Client: The target is a DUF2461 domain-containing protein from Bacteroidales: MKSYSNISEILAFLSQLQANNNRPWFMQHKAQYDALRQAWEHDMERLIELMAQVDDQVCGLNVKNCVYRIYRDVRFSNDKSPYKNYFSGVLGKGGRHTKLSCYYVHFQPGNIILGGGIWCPDRPVLDKLRSLIDAEPDEFLKAVQPALDAGYQWDSDSLKRVPKGFDAAHPMARFLKMKEYLLLKRCPASYLDVDDWVARVAASLPVLKPMHDFLNYVFDDD

The starting binder is a nanobody: QVQLVESGGGLVRPGGSLRLSCAASGSISRFSAMGWYRQAPGKQRELVARIYALGVKRYADSVKGRFTISRDNAKNAVYLQMNSLKPEDTAVYYCNARNSYDRSKDYWGQGTQVTVSS

Structure prediction before any mutation:
């Protein structure tokens, strides 16, 4: 089976957009963008369907609620360029605004990322995550190991010191210092330059599910 | 050193309810987790429910929505409210307490029998 979108064509367009990041250029190339974006979103729908077979949190997602727009939010940036140079999306319960540990894909020239976890949790959630890791260290390590074995790596903002309430010599100190729990796999562009990149991504992401299942206990209601 | 005493087991008809209690000989606030496991004859002991600091709770899929775990620090007790009981819930139920400083030293109660039969 073949993917509808061609990742090499998307990355080439995004490279040009990065070099010409202004509204006149974008509007001149709008037809090319629309065609690439539509094909990519069609493939993201298929990715949702494949992932729903292995993770219930992905069931019933609408692709338009999972993917991010091309427009940058420049309100707090010195870089006022109006467009992102990447396509990206989140596969998680309720779409891209989910608070759960979930899946992420990011297609950018020179920066292909597959991964997931809990991104920038608020303090009450972070405190619960730390207490769960403190109480269940062996289960946490077992839950993340499949992703680590598959080449995902921790890419989490961290404190310099163990948070207040934990011993500095705590066996899990590395993970208690984390302010978020993100496992990412950085891939060469060639990784997705295949006939069916959707199938390749869908074969990779499920190794993150044990981590999601563990971390998402903090969101379980009675 | 720490003793856990279960109570509340018994015989109940399908669809019935039971409330298990686990009383600890010391302050339960020092444990990082407390909960309930069960073991049916010929089966491995399995997690039923666990409660952590800050109120995080876990349930086995087979009991989610039917069972509720809670703790009362003032009474040094952990409870398991079991509703809509089924014959497959028949097992010996064990209270467990986990010490965050010495994970080889989980504490276990002696168990209480729950039998669900028509």
């Amino acid at each position: 089976m073949k993917s509808y979108s061609n990742i090499s064509e998307i990355l080439a367009f995004l490279s040009q957009l990065q070099a010409n990041n202004n509204r006149p250029w974008f509007m001149q190339h709008k037809a090319q963008y629309d065609a690439l974006r539509q094909a990519w979103e069609h493939d993201m729908e298929r990715l949702i369907e494949l992932m729903a077979q292995v993770d219930d949190q992905v069931c019933g997602l609408n692709v338009k609620n999972c993917v991010y727009r091309i427009y940058r939010d420049v309100r707090f940036s010195n870089d006022k360029s109006p467009y992102k140079n990447y396509f990206s999306g989140v596969l998680g319960k309720g779409g891209r605004h989910t608070k759960l540990s979930c899946y992420y894909v990011h297609f950018q020239p020179g920066n292909i990322i597959l991964g997931g976890g809990i991104w920038c949790p608020d303090r009450p959630v972070l405190d619960k995550l730390r207490s769960l890791i403190d109480a269940e260290p062996d289960e946490f390590l077992k839950a993340v190991q499949p992703a680590l074995d598959a080449g995902y790596q921790w890419d989490s903002d961290s404190l310099k010191r163990v948070p207040k309430g934990f011993d500095a010599a705590h066996p899990m100190a590395r993970f208690l210092k984390m302010k978020e729990y993100l496992l990412l796999k950085r891939c060469p562009a060639s990784y997705l330059d295949v006939d069916d990149w959707v199938a390749r991504v869908a074969a990779s992401l499920p190794v993150l599910k044990p981590m999601h299942d563990f971390l998402n206990y903090v969101f379980d209601d009675d | 050193q720490v003793q856990l005493v279960e109570s509340g087991g018994g015989l109940v008809r399908p669809g019935g309810s039971l409330r298990l209690s686990c009383a600890a000989s010391g302050s339960i606030s020092r444990f990082s987790a407390m909960g309930w496991y069960r073991q049916a004859p010929g089966k491995q002991r399995e997690l039923v429910a666990r409660i952590y600091a800050l109120g995080v709770k876990r349930y086995a899929d087979s009991v989610k929505g039917r069972f509720t775990i809670s703790r009362d620090n003032a009474k040094n007790a952990v409870y398991l409210q079991m509703n809509s009981l089924k014959p497959e819930d028949t097992a010996v139920y064990y209270c467990n307490a986990r010490n965050s400083y010495d994970r080889s030293k989980d504490y276990w109660g002696q168990g209480t029998q729950v039998t669900v039969s028509s």

How does it sit?

Consultant: The structures and binding outcomes here are all computer predictions, not measurements. Numbering is sequential along each chain, not by an antibody scheme.

The nanobody meets an acidic, partly helical surface, mainly through CDR2. Its Arg50, Arg58 and Arg98 form salt bridges with target Glu136, which also hydrogen-bonds to binder Tyr52. Binder Leu54 and Val56 rest against helices, while Lys57 and Lys64 pair with target Asp222 and Asp220. This is our first template, the best design so far, on which mutants are built.

Client: What about A53I+R58G+S100D? Arg58 pairs with target Glu136 and Glu139 and lies against Tyr217, while Ala53 and Ser100 only graze target Ser131 and Asp134.

Consultant: The calculation strongly disfavors it, so the template stays. No reliable pose emerges. Losing two salt bridges is a plausible cause, though the three mutations cannot be separated.

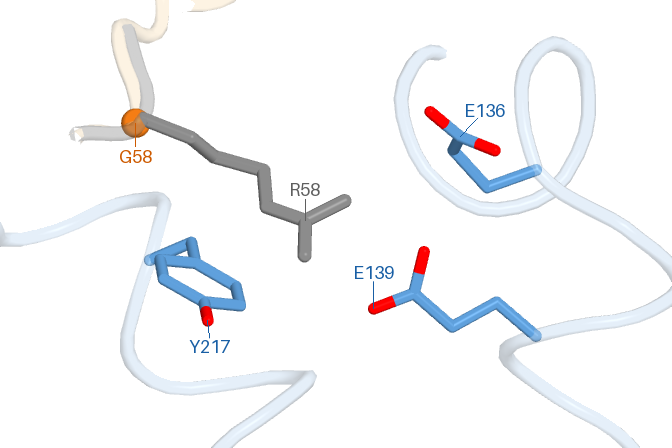
R58G is laid onto the template's pose near target Glu136, Glu139 and Tyr217, with old side chains gray, new ones orange and target residues blue. These views use one predicted model apiece and draw its polar contacts as dashes; the text goes by what most predictions agree on, which may be fewer bonds.

Client: And S32A? Ser32, in CDR1, rests on target Ala135.

Consultant: Predicted affinity rises, and this becomes the template. Ala32 keeps that contact, and binder Tyr59 gains a hydrogen bond to target Asp222. A methyl group probably suits the nonpolar Ala135 better than a hydroxyl does.

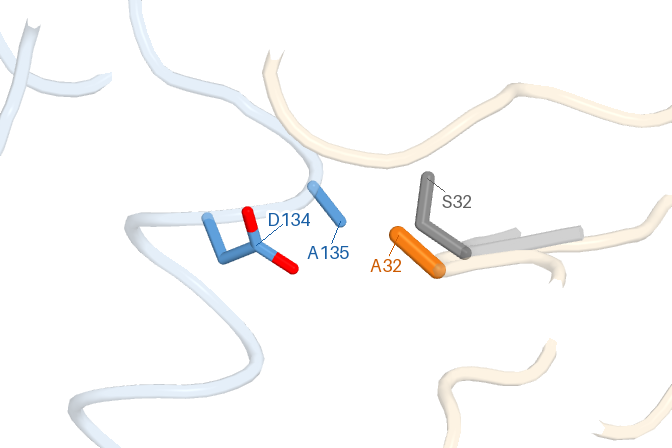
S32A is shown beside target Asp134 and Ala135.

Client: How does V56T+Y101S+D102S fare? Val56 touches target Lys128, Tyr217 and Val218. In CDR3, Tyr101 lies on target His170 and Pro171, and Asp102 has no lasting partner.

Consultant: It is predicted to bind better, and all three mutations carry forward. Thr56 keeps target Tyr217 and Val218. Ser101 hydrogen-bonds to target Asp134 through both backbone and side chain, bonds to His170 and touches Pro137. Ser102 also meets target His170. The small serines may let CDR3 settle closer, but no single mutation can take the credit.

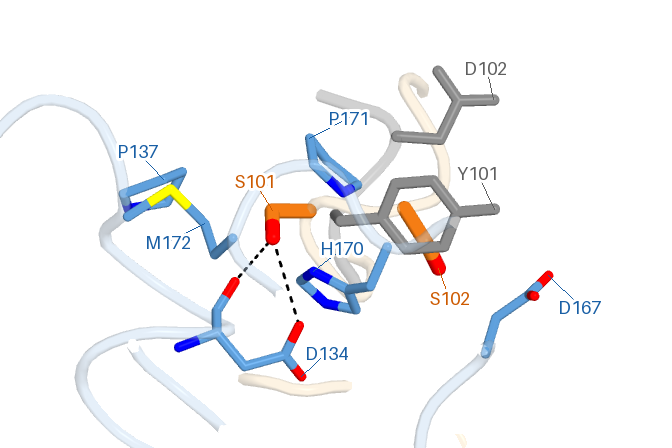
Y101S+D102S is shown with target Asp134, Pro137, His170 and Pro171.

Client: Ser100 now hydrogen-bonds to target Asp134. What does S100Y do?

Consultant: Predicted affinity falls sharply, so the serine stays. Tyr100 leans on Asp134 without the hydrogen bond, and binder Ser102 loses target His170. The large ring probably disturbs the loop's fit.

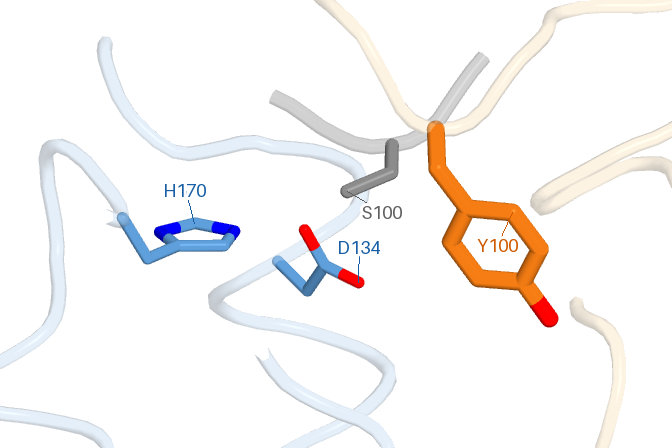
S100Y is shown with target Asp134 and His170.

Client: What about L54A+N99D+S100H? Leu54 contacts target Asp127, Lys128 and Ser131, Asn99 has no stable contact, and Ser100 bonds to target Asp134.

Consultant: The calculation favors this mutant, making it the template. Ala54 still touches target Lys128, and the backbones of Ala53 and Ala54 now hydrogen-bond to target Ser131. His100 both bonds to and rests against target Asp134, although Ser101 loses one of its bonds there. Asp99 finds no partner. Trimming the leucine may bring CDR2 nearer the helix, but the individual contributions are unresolved.

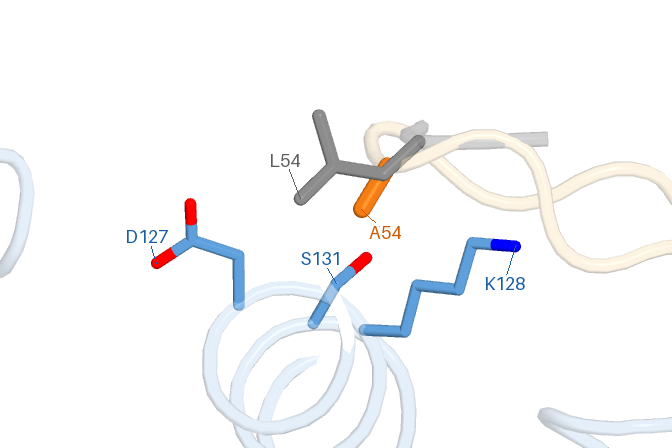
L54A is shown with target Asp127, Lys128 and Ser131.

Client: And Y52F+T56S+K57F, all in CDR2? Tyr52 sits against target Leu132, Ala135 and Glu136, hydrogen-bonding to the last. Thr56 touches target Tyr217 and Val218, and Lys57 pairs with target Asp222.

Consultant: It is predicted to bind far worse and is dropped. There is no trustworthy pose. The mutations remove the tyrosine hydroxyl, a methyl group and a positive charge, and any of these losses could matter.

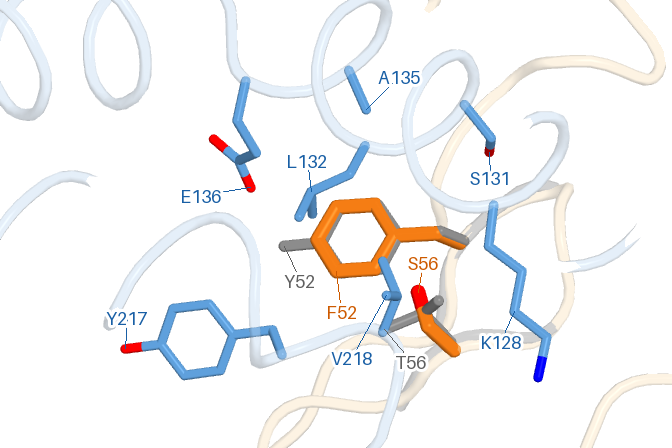
Y52F+T56S is laid onto the template's pose near target Leu132, Ala135, Glu136, Tyr217 and Val218.

Client: What of T56I alone, where Thr56 meets target Tyr217 and Val218?

Consultant: That is predicted to be harmful, so threonine remains. Ile56 touches target Lys128 and Val218 but leaves Tyr217, and binder Ala53 loses its bond to target Ser131. The extra bulk may nudge CDR2 out of place.

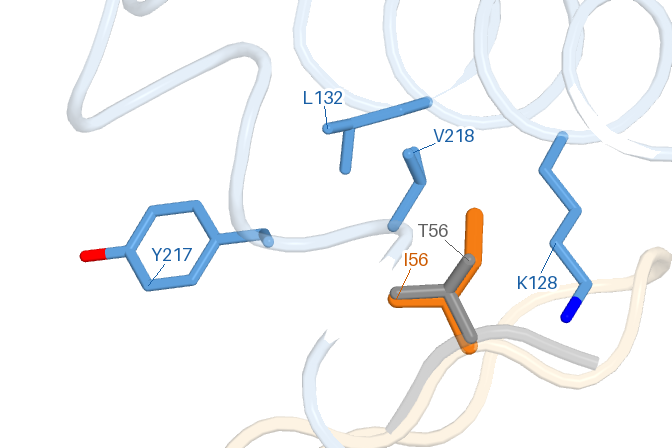
T56I is shown with target Lys128, Leu132, Tyr217 and Val218.

Client: How about A53S+T56M+S101Y? Ala53's backbone bonds to target Ser131, Thr56 meets target Tyr217 and Val218, and Ser101 engages target Asp134, Pro137 and His170.

Consultant: Predicted affinity falls steeply, and the template holds. Ser53 hydrogen-bonds to target Ser131, and Met56 reaches target Lys128, Leu132 and Val218. Tyr101 spreads over target Pro137, His170, Pro171 and Met172, but of its hydrogen bonds only a backbone bond to Asp134 survives. The added packing apparently cannot make up for the lost polar network.

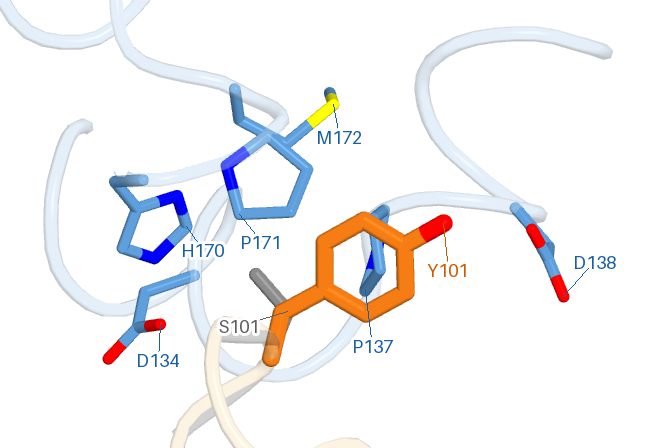
S101Y is shown with target Asp134, Pro137, His170, Pro171 and Met172.

Client: And Y52D+T56I+S101G? Tyr52 covers target Leu132, Ala135 and Glu136, Thr56 touches target Tyr217 and Val218, and Ser101 bonds to target Asp134 and His170.

Consultant: This is heavily disfavored by the calculation and is not kept. Without a dependable pose I can only infer why: Asp52 would put negative charge beside target Glu136, and Gly101 has no hydroxyl to offer.

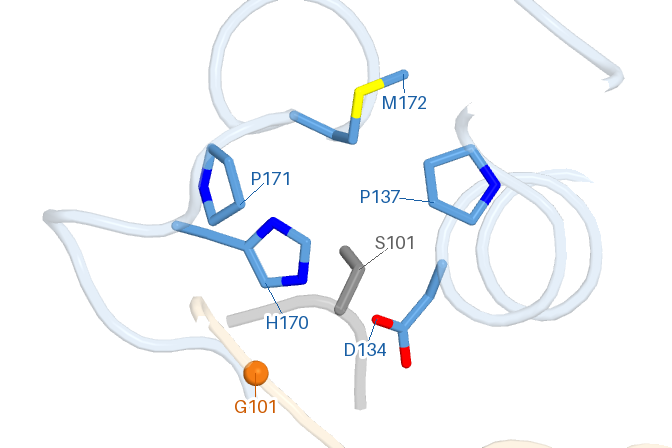
S101G is shown with target Asp134, Pro137 and His170.

Client: Ser102 rests on target His170. What does the reversal S102D do?

Consultant: It is predicted to bind worse, so Ser102 stays. Asp102 makes no lasting contact. This isolates a benefit of the serine, perhaps its contact with His170, perhaps the absence of negative charge near an acidic surface.

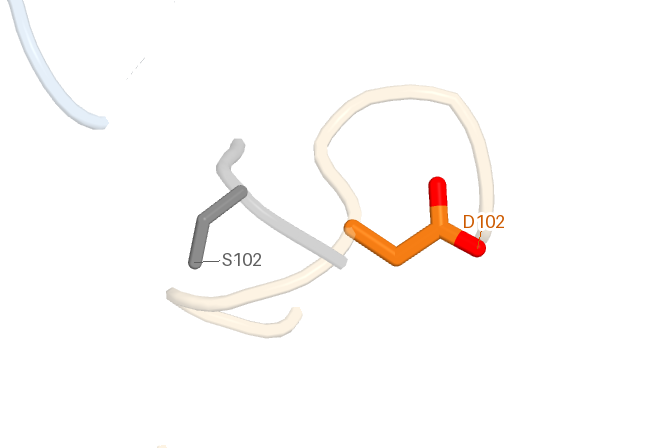
S102D is shown with the template laid onto the mutant's pose and no target residue near enough to draw.

Client: What about A32D+R50N+S102G? Ala32 touches target Ala135, Arg50 pairs with target Glu136, and Ser102 meets target His170.

Consultant: Predicted affinity is about unchanged, and the template stays. The pose differs, however. Asp32 hydrogen-bonds to target Gln108 and touches target Asn111, Asn50 has no steady partner, and Gly102 grazes target Tyr104 and Trp119. The tie therefore does not show that these mutations are harmless at the original site.

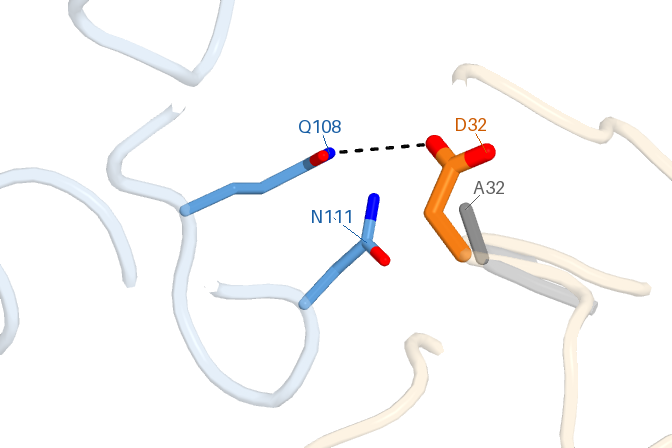
A32D is shown near target Gln108 and Asn111, with the template laid onto the mutant's pose.

Client: And A53Q+T56I+S101Y? Ala53 bonds to target Ser131, Thr56 lies on target Tyr217 and Val218, and Ser101 bonds to target Asp134 and His170.

Consultant: Binding is predicted to be much worse, so none carries forward. Gln53 only brushes target Ser131, Ile56 contacts target Lys128, Leu132 and Val218, and Tyr101 merely rests on target His170. Losing hydrogen bonds in both CDR2 and CDR3 probably explains it.

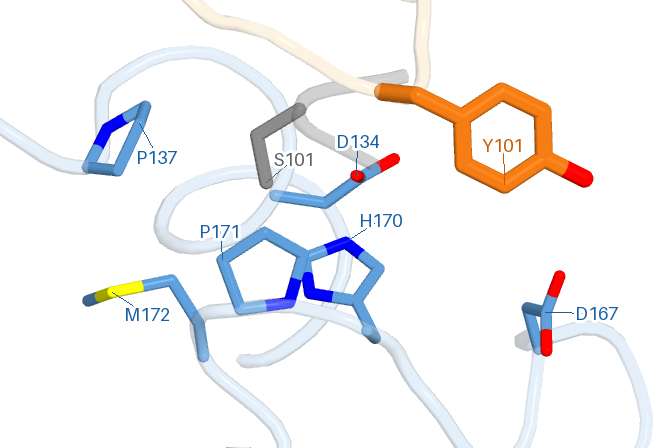
S101Y is shown with target Asp134, Pro137, Asp167 and His170.

Client: Ala33, in CDR1, hardly reaches target Ala135. What happens with A33P?

Consultant: It is predicted to be very harmful, and alanine stays. No convincing pose appears, and so faint a contact does not explain the loss. Proline may distort the backbone at the loop's base.

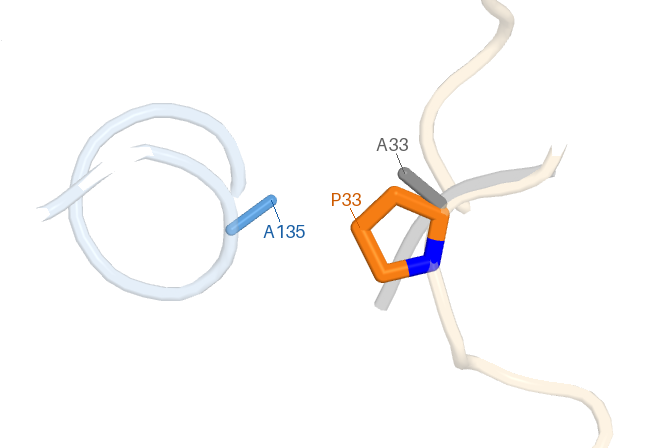
A33P is laid onto the template's pose beside target Ala135.

Client: How does R58K+R98N+S101D fare? Arg58 engages target Glu136, Glu139 and Tyr217. Arg98 pairs with target Glu136 and bonds to the Ala135 backbone, while Ser101 bonds to target Asp134 and His170.

Consultant: The calculation strongly disfavors it, leaving the template unchanged. Its pose is uncertain. Lysine may not reproduce arginine's bonding geometry, Asn98 lacks the charge, and Asp101 would face target Asp134, but their shares are unknown.

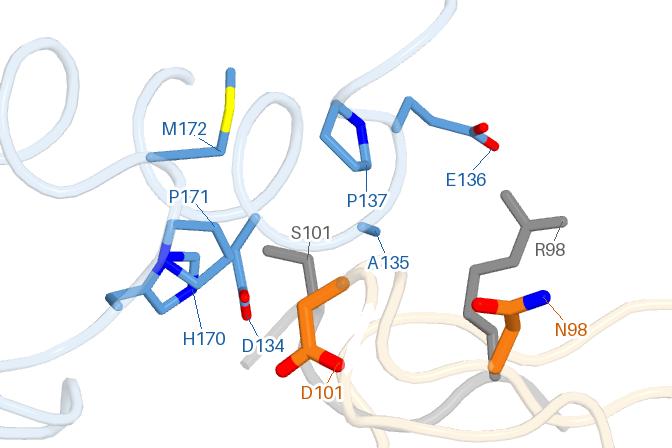
R98N+S101D is laid onto the template's pose near target Asp134, Ala135, Glu136 and His170.

Client: And H100R? His100 hydrogen-bonds to target Asp134 and lies against it.

Consultant: Predicted affinity falls, so histidine stays. Arg100 forms a salt bridge with Asp134, yet binder Ser102 loses target His170, as it does with Tyr100. A side chain larger than histidine may unsettle the loop even when its charge is complementary.

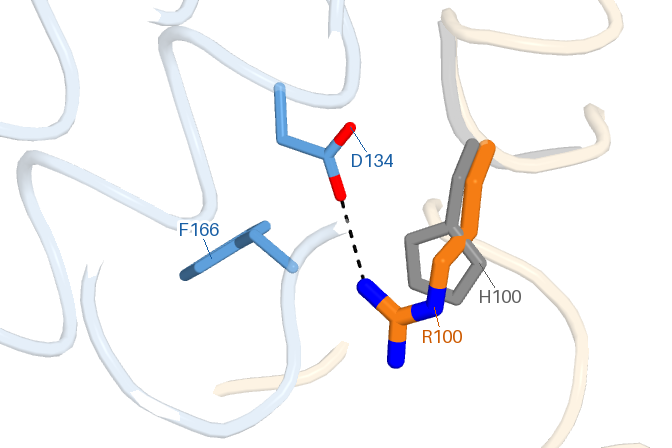
H100R is shown with target Asp134 and Phe166.

Client: Which design comes out best overall?

Consultant: The template carrying S32A+L54A+V56T+N99D+S100H+Y101S+D102S, which has a confidently modelled interface and is predicted to bind far better than the start: QVQLVESGGGLVRPGGSLRLSCAASGSISRFAAMGWYRQAPGKQRELVARIYAAGTKRYADSVKGRFTISRDNAKNAVYLQMNSLKPEDTAVYYCNARDHSSRSKDYWGQGTQVTVSS

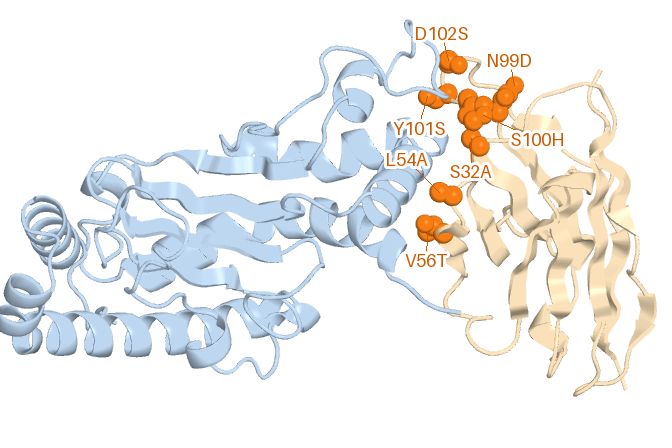
The final complex is shown with the target pale blue, the binder pale orange and side chains that differ from the start as orange spheres.

Client: So what does this target want from a binder?

Consultant: The predictions favor a charged core: binder Arg50, Arg58, Arg98 and the Tyr52 hydroxyl around target Glu136, with binder Lys57 and Tyr59 at target Asp222. Support for these comes from contacts and combined mutations rather than single changes.

Around that core they favor compact side chains: Ala32 against target Ala135, alanines at 53 and 54 whose backbones reach target Ser131, and Thr56 on target Tyr217 and Val218. In CDR3, they favor His100, Ser101 and Ser102 fitting closely against target Asp134 and His170.

They disfavor proline at binder position 33, isoleucine at 56, tyrosine or arginine at 100 and aspartate at 102, along with combinations that replace Tyr52, Arg58 or Ser101. Avoid adding bulk or a salt bridge at the expense of the loops' close, hydrogen-bonded fit.